User: I have two sequences here, a target and a small designed binder, and I want to learn what makes a design better against this target. The target is an endonuclease domain-containing protein from Peribacillus: MELDKCESPIEKKVLKALWMRDYKATTQYPIRRYRIDVALPEYCIAIECDGKAFHSSKKAKAHDRKRDAYLRSIGWKTLRFSGSTINRNMSKVITRIESEIQKKRSIT
The binder is a 75-residue minibinder, and this is the starting design: DPDAPQPGESDAERRRRVQRDIALNLFLALLAFFLKRVAEIVAEAEGRGGTPSPETVQHLIGKLKTLIQWYKADQ

Co-folded model of the target and the binder:
Amino acid sequence: MELDKCESPIEKKVLKALWMRDYKATTQYPIRRYRIDVALPEYCIAIECDGKAFHSSKKAKAHDRKRDAYLRSIGWKTLRFSGSTINRNMSKVITRIESEIQKKRSIT
Amino acid sequence: DPDAPQPGESDAERRRRVQRDIALNLFLALLAFFLKRVAEIVAEAEGRGGTPSPETVQHLIGKLKTLIQWYKADQ
């Protein structure tokens, strides 16, 4: 199970929720030089679990924008959730993820 | 604010309470997601005129056992 490879407590919670819904998620999913925290490759969905600190530097924000733009260019959608939302409102997290899955399914 | 200190509560007591609340909230959320998945599986089988297979039932039982073990480990 991907839980054994995951060292982040926040990411583990998301992985558990996705598993309860029967989704196949992968942690630290490589795409070129980028590593995606939690991925749903079947749907090309990247899930980034941001930490509590909102002290992201100008450099870190620029890196996120470059990664998101690249992922978008190859058909991936990035969703970002705070640790607070993951800890206190997982229903919101899963609802948002499933909304994107439904969009991807209706294309096919 | 459920995470705020309570009268007479030490920092250690507050941290333990907050961690228990987070663990319970996670357990209840995961249980709700599991039950929703069970309902979907039953509805899909009923739409085909049947019930879930024994293999599917065993899969669901295994998930429920795992969920309970995760909650116990968080205690």
Where does it sit?

Expert: Everything we say about binding here is computed; none of it has been measured, structures included. In the model, two binder helices lie on a target surface made of residues 13 to 22 and 87 to 98, with Met1 and Leu3 at the edge. The middle is greasy: binder Leu30, Phe33 and Phe34 on helix 1 and Leu67 on helix 2 cover the target's Ala17, Met20, Met90 and Ile94. Charges surround it. Binder Glu40 pairs with target Arg21, binder Arg37 and Lys63 with target Asp22, and binder Asp3 with target Arg88.

User: The first mutant carries V18R and W70L. Val18, on helix 1, has no steady target contact, while Trp70, on helix 2, packs on the target's Met1, Leu3, Lys16, Trp19 and Met20. Is it predicted to be a worse binder than the working design?

Expert: No, it is predicted to bind about the same, so the working design stays as it was. Leu70 keeps only Lys16, Arg18 finds no steady partner, and Asp3 loses its salt bridge with Arg88. Leucine is smaller than tryptophan, which probably explains the shorter reach; the broad contact seems to matter less than it looks.

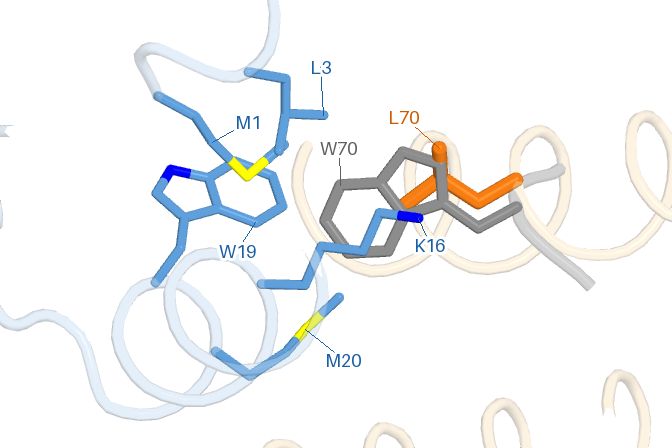
W70L beside target residues Met1, Leu3, Lys16, Trp19 and Met20, with the old side chain in gray, the new one in orange and the target in blue. Each close-up shows one of several predicted models, with close polar atoms joined by dashes; the text goes by what most predictions agree on, which may be fewer bonds.

User: Next is A29G with L30P, both on helix 1. Ala29 only grazes the target's Met90, and Leu30 packs on Lys16, Ala17 and Met20. Can this mutant out-bind the working design?

Expert: No, it falls far short in the prediction, and the model no longer settles on a way of docking. There are no new contacts to read. Proline disrupts helices and glycine loosens them, so a damaged helix 1 is a likely cause, though the pair can't be split.

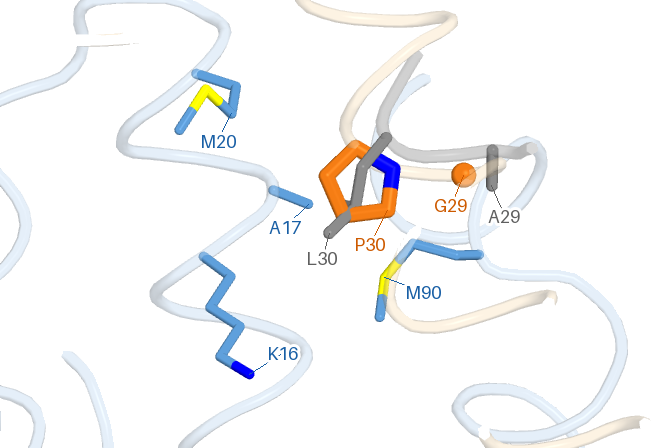
L30P and A29G beside target residues Lys16, Ala17, Met20 and Met90.

User: Now A29D with F33L, also on helix 1. Ala29 still grazes Met90, and Phe33 packs on the target's Ala17, Arg21, Met90, Ser91 and Ile94. Is this mutant worth pursuing for binding?

Expert: Yes, it is predicted to bind better, and both substitutions carry forward. Asp29 now packs on Met90, while the smaller Leu33 keeps Ala17, Arg21 and Ile94 but gives up Met90 and Ser91. Those contacts don't clearly explain the gain, and the two substitutions can't be credited separately.

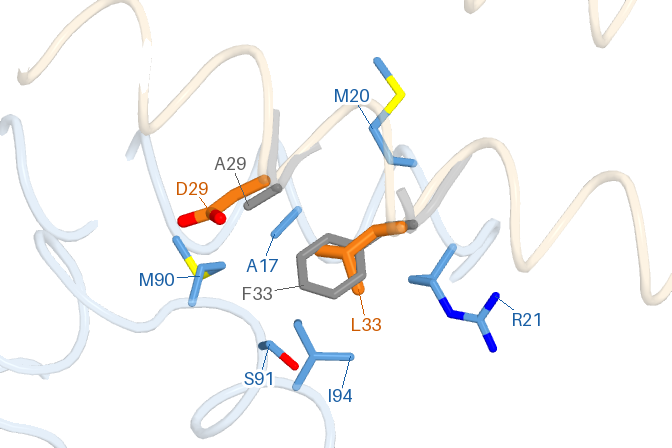
F33L and A29D beside target residues Ala17, Met20, Arg21, Met90, Ser91 and Ile94.

User: On that new working design, try E40R with K63M. Glu40, on helix 1, makes a salt bridge with the target's Arg21. Lys63, on helix 2, packs on Trp19, hydrogen-bonds to its backbone and makes a salt bridge with Asp22. Is the result a worse binder?

Expert: Yes, it is predicted to bind far worse, with no dependable docked arrangement. The likely reason is charge: Arg40 would face another arginine, and the uncharged Met63 can't pair with Asp22. Which loss hurts more is unclear. The working design is unchanged.

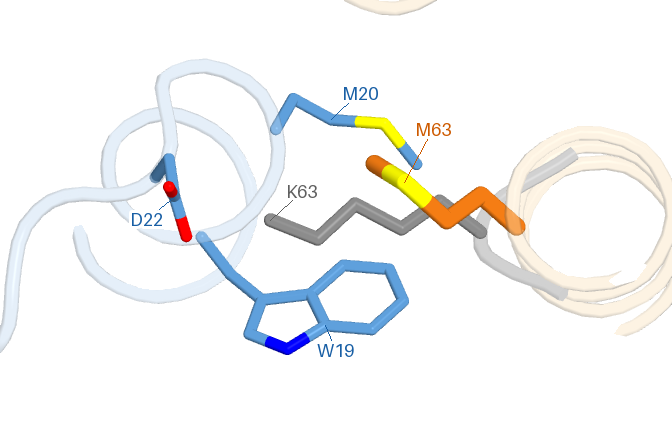
K63M beside target residues Trp19, Met20 and Asp22.

User: What about L26M and L67Q? Leu26, on helix 1, packs on the target's Lys13, and Leu67, on helix 2, packs on Met20. Can that variant out-bind the working design?

Expert: No, by prediction it falls far short, and again the binder has no reliable placement. Gln67 puts a polar side chain where a greasy one met Met20, which may be the costlier change, since Met26 is still hydrophobic. That is a guess from chemistry; the mutant doesn't isolate it.

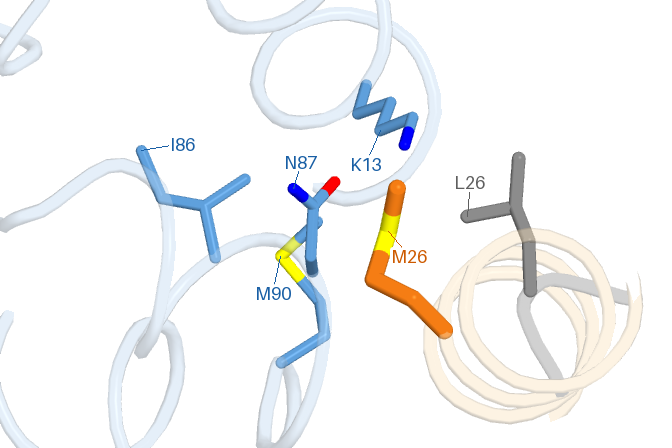
L26M, with the variant laid onto the earlier design's pose, beside target residues Lys13, Ile86, Asn87 and Met90.

User: Then I22L with L26F, both on helix 1. Ile22 only brushes the target's Lys13, and Leu26 packs on that same lysine. Is this one worth pursuing for binding?

Expert: Yes, it is predicted to bind better, and both substitutions join the working design. Leu22 now packs on Asn87 and Arg88, and Phe26 covers Lys16 as well as Lys13. Nearby, the side chain of Asn25 gains a hydrogen bond to the backbone of Arg88, though Leu33 lets go of Ala17 and Trp70 of Leu3. The larger Phe26 plausibly covers more surface, but the credit belongs to the pair.

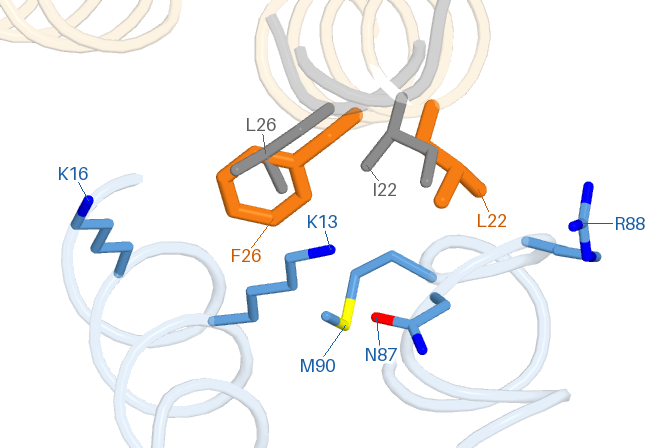
L26F and I22L beside target residues Lys13, Lys16, Asn87, Arg88 and Met90.

User: Back to the charged pair, with E40K and K63E. Glu40 still bridges to the target's Arg21, and Lys63 still holds Trp19 and Asp22. Is this mutant a worse binder than the working design?

Expert: Yes, far worse in the prediction, and the docking is lost. Both charges are now reversed, so Lys40 would sit near Arg21 and Glu63 near Asp22, like against like. Repulsion at both places is the natural inference. Nothing carries forward.

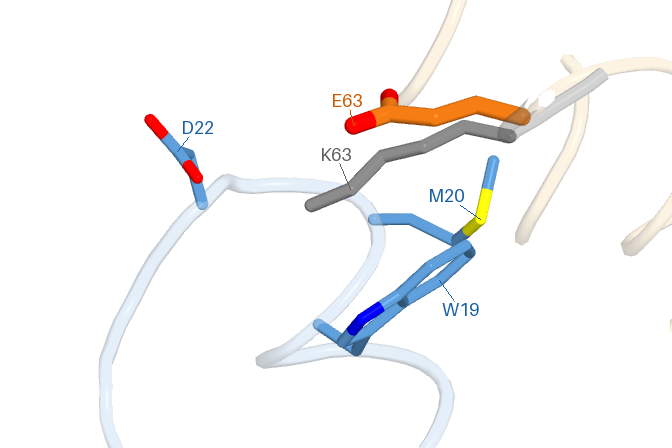
K63E beside target residues Trp19, Met20 and Asp22.

User: Now D29A with L30R on helix 1. Asp29 packs on the target's Met90 and its side chain hydrogen-bonds to that residue's backbone; Leu30 packs on Lys16, Ala17 and Met20. Can the mutant out-bind the working design?

Expert: No, it is expected to fall far short, with no trustworthy pose. Arg30 would bring a positive charge into a greasy patch beside Lys16, a plausible reason for the failure. The loss of Asp29 comes with it, so the blame stays shared. The working design holds.

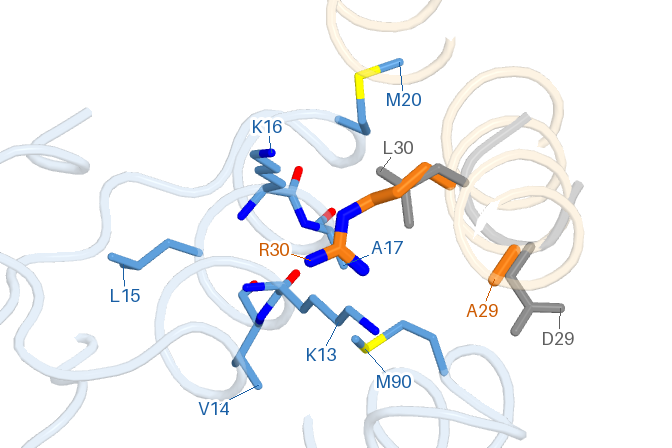
L30R and D29A, with the variant laid onto the earlier design's pose, beside target residues Lys13, Val14, Leu15, Lys16, Ala17, Met20 and Met90.

User: Consider D3R and L67P. Asp3, in the loop before helix 1, makes a salt bridge with the target's Arg88, and Leu67, on helix 2, packs on Met20. Is the variant worth pursuing for binding?

Expert: No, it is predicted to bind worse, and the binder docks differently. Arg3 merely grazes the target's Leu3, and Pro67 packs on Trp19 instead of Met20. Proline inside helix 2 may have forced the shift, but Arg3 also gives up an opposite-charge pairing, so the cause is open. The working design is kept.

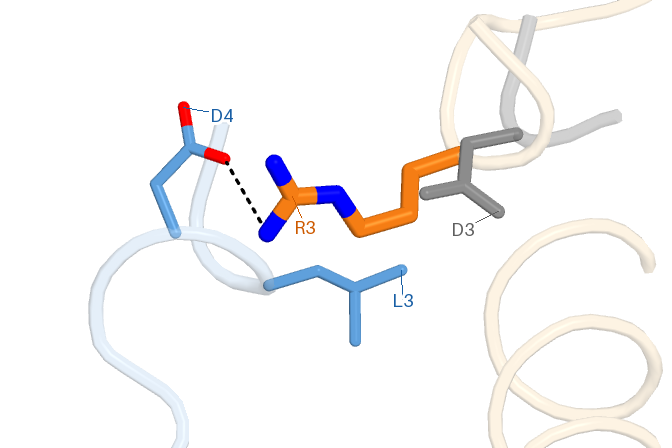
D3R, with the old binder laid onto the new pose, beside target residues Leu3 and Asp4.

User: Next, F26H and H59R. Phe26, on helix 1, packs on the target's Lys13 and Lys16, and His59, on helix 2, hydrogen-bonds to Asp22. Does this make a worse binder?

Expert: No, it is predicted to bind about the same, so nothing changes in the working design. His26 keeps Lys13 only, while Arg59 makes a salt bridge with Asp22. Elsewhere Leu33 regains Ala17, but the hydrogen bonds from Asn25 and Asp29 and the Lys36 salt bridge with Glu98 disappear. The new charge pairing may offset some of those losses.

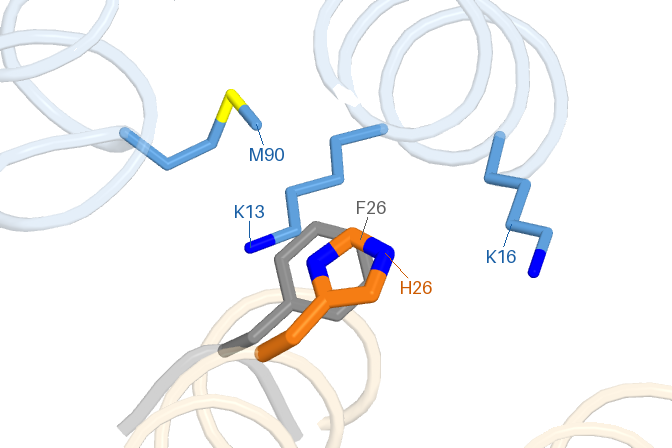
F26H beside target residues Lys13, Lys16 and Met90.

User: Then F26L with D29A, both on helix 1. Phe26 covers the target's Lys13 and Lys16; Asp29 packs on Met90 and hydrogen-bonds to its backbone. Can this mutant out-bind the working design?

Expert: No, it ties in the prediction, and the working design stays. Leu26 still packs on Lys13, but Ala29 hardly reaches Met90 and Asn25 loses its hydrogen bond to Arg88. Leu33 picks up Ala17 and Trp70 picks up Leu3, which may compensate. In this setting, at least, the Asp29 hydrogen bond looks dispensable.

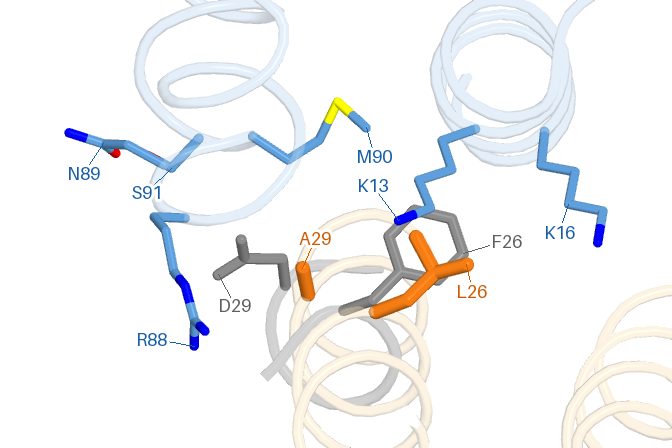
F26L and D29A beside target residues Lys13, Lys16, Arg88, Asn89, Met90 and Ser91.

User: How about V18W with F26I? Val18, on helix 1, just grazes the target's Arg88, and Phe26 packs on Lys13 and Lys16. Is the variant worth pursuing for binding?

Expert: Not for binding; the prediction is essentially unchanged, and neither substitution is kept. Trp18 finds no steady contact, and Ile26 holds only Lys13. Asp29 swaps its hydrogen bond at Met90 for a salt bridge with Lys13, a sensible match of opposite charges that may help to keep the balance.

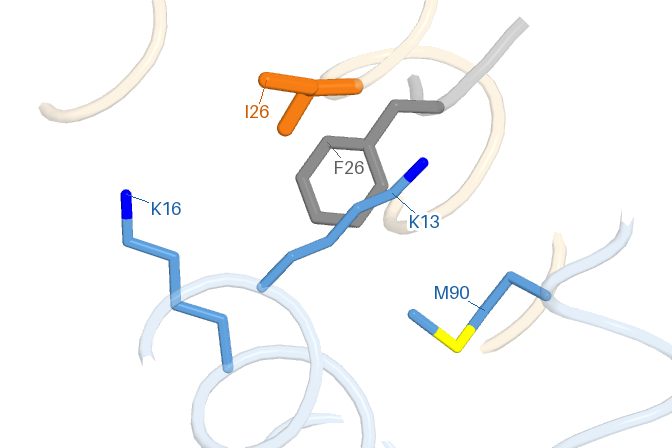
F26I beside target residues Lys13, Lys16 and Met90.

User: Now V18E with K36H, on helix 1 again. Val18 grazes Arg88. Lys36 makes a salt bridge with the target's Glu98 but also lies against Arg21, another positive charge. Is this a worse binder than the working design?

Expert: No, it is predicted to bind about the same, and the working design stands. Glu18 gains no steady contact, and His36 only skims Arg21. Losing a favorable pairing and an unfavorable one together may roughly cancel out.

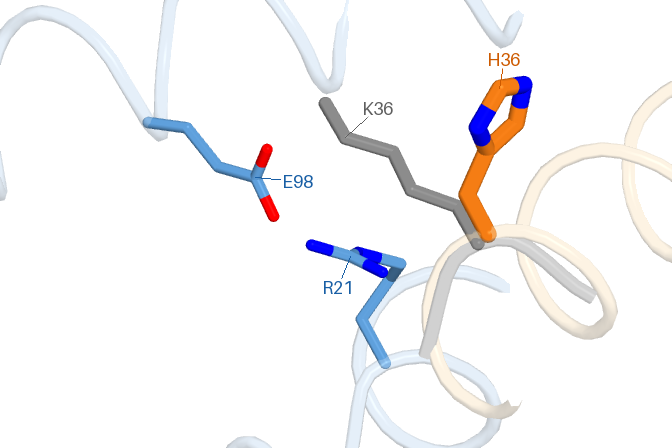
K36H beside target residues Arg21 and Glu98.

User: Try F26L with E40I. Phe26 packs on the target's Lys13 and Lys16, and Glu40, farther along helix 1, bridges to Arg21. Can this one out-bind the working design?

Expert: No, it falls far short in the prediction, so neither change is kept. Leu26 keeps Lys13, but Ile40 scarcely meets Arg21, and Lys36 no longer packs there either. Isoleucine has no charge to offer Arg21. Since F26L came through without a predicted loss alongside D29A, E40I is the stronger suspect, though not proven.

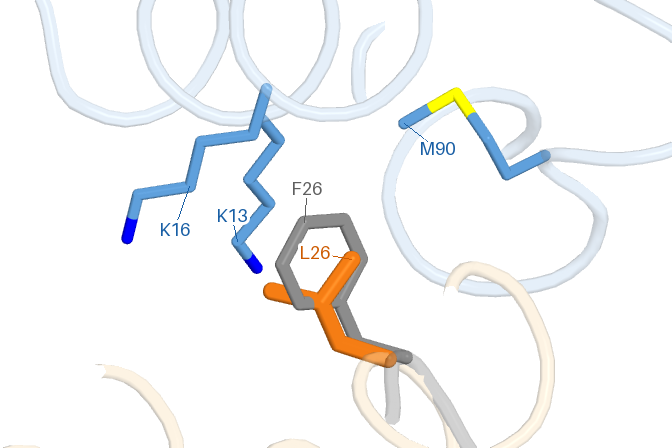
F26L beside target residues Lys13, Lys16 and Met90.

User: What about L22E with W70D? Leu22, on helix 1, packs on the target's Asn87 and Arg88, and Trp70, on helix 2, packs on Met1, Lys16, Trp19 and Met20. Is it worth pursuing for binding?

Expert: Not for binding; it is predicted to be level with the working design, which remains in place. Glu22 makes a salt bridge with Arg88 and Asp70 makes one with Lys16. Greasy contact is traded for opposite charges at both places, which plausibly evens out.

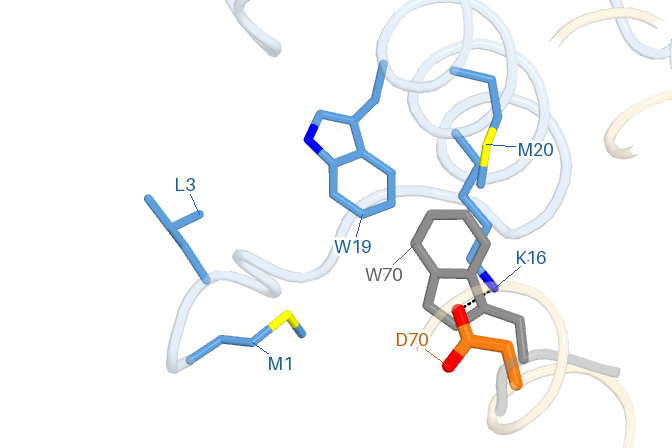
W70D beside target residues Met1, Leu3, Lys16, Trp19 and Met20.

User: And D29N with L30M on helix 1? Asp29 packs on and hydrogen-bonds to the target's Met90, and Leu30 packs on Lys16, Ala17 and Met20. Is this mutant a worse binder?

Expert: Yes, it is predicted to bind worse, and the working design is retained. Asn29 still packs on Met90 but without the hydrogen bond, and Met30 trades Lys16 for Met90. Asn25 also loses its hydrogen bond to Arg88. These are modest shifts, and they don't fully explain the drop.

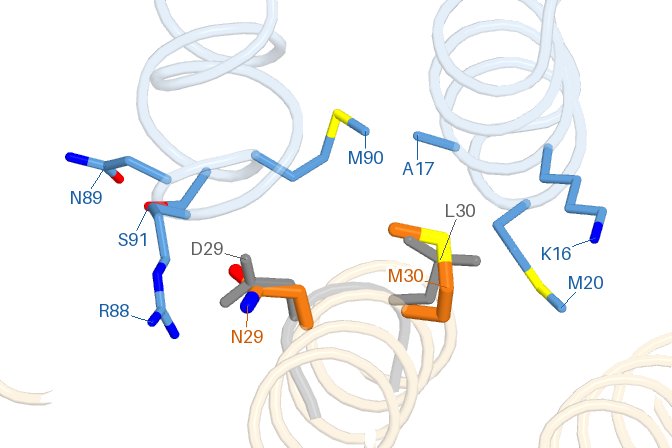
L30M and D29N beside target residues Lys16, Ala17, Met20, Arg88, Asn89, Met90 and Ser91.

User: So which design comes out best overall?

Expert: The one carrying I22L, L26F, A29D and F33L, all on helix 1. It is predicted to bind far better than the starting design, with a confidently modelled interface. Its sequence is: DPDAPQPGESDAERRRRVQRDLALNFFLDLLALFLKRVAEIVAEAEGRGGTPSPETVQHLIGKLKTLIQWYKADQ

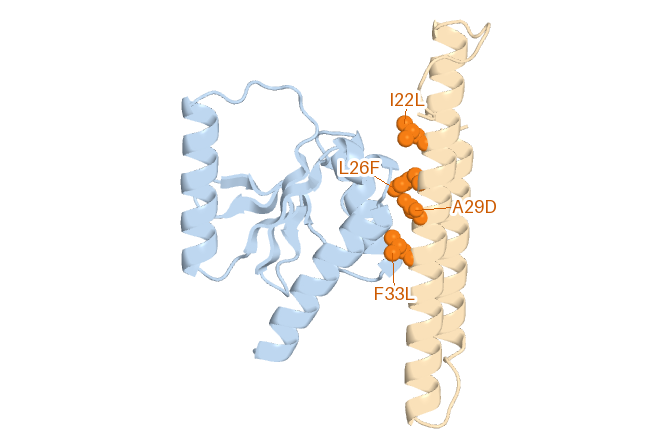
The whole final complex, with the target in pale blue, the binder in pale orange and the side chains that differ from the start as orange spheres.

User: What, then, does this target want from a binder?

Expert: The predictions favor a greasy core inside a ring of matched charges. Position 40 gives the steadiest signal: keep a negative Glu against the target's Arg21, because Arg, Lys and Ile all go with large predicted losses, each alongside another change. Position 63 favors a positive Lys beside Asp22 and Trp19; Met and Glu fail there, but only together with changes at 40.

At position 30, keep Leu over Ala17 and Met20. Pro, Arg and Met all appear in weaker mutants, so avoid charge and helix breakers. Leu67 also looks worth keeping, since the mutants with Gln or Pro there do worse, though neither isolates it.

On helix 1, Leu22 with Phe26 and Asp29 with Leu33 each arrive as improving pairs. Phe26 isn't strictly required: His, Leu and Ile can each hold level, depending on the partner. Asp29 is less certain, since Ala ties in one pair and fails in another.

Other positions are forgiving. Position 18 accepts Arg, Trp or Glu without a predicted gain, and position 70 accepts Leu or Asp. Arg at 59 and His at 36 are also tolerated in their pairs. The broad advice is to protect the charge pairing at Arg21 and Asp22 and the greasy contact at Met20 first, and to explore the edges afterwards.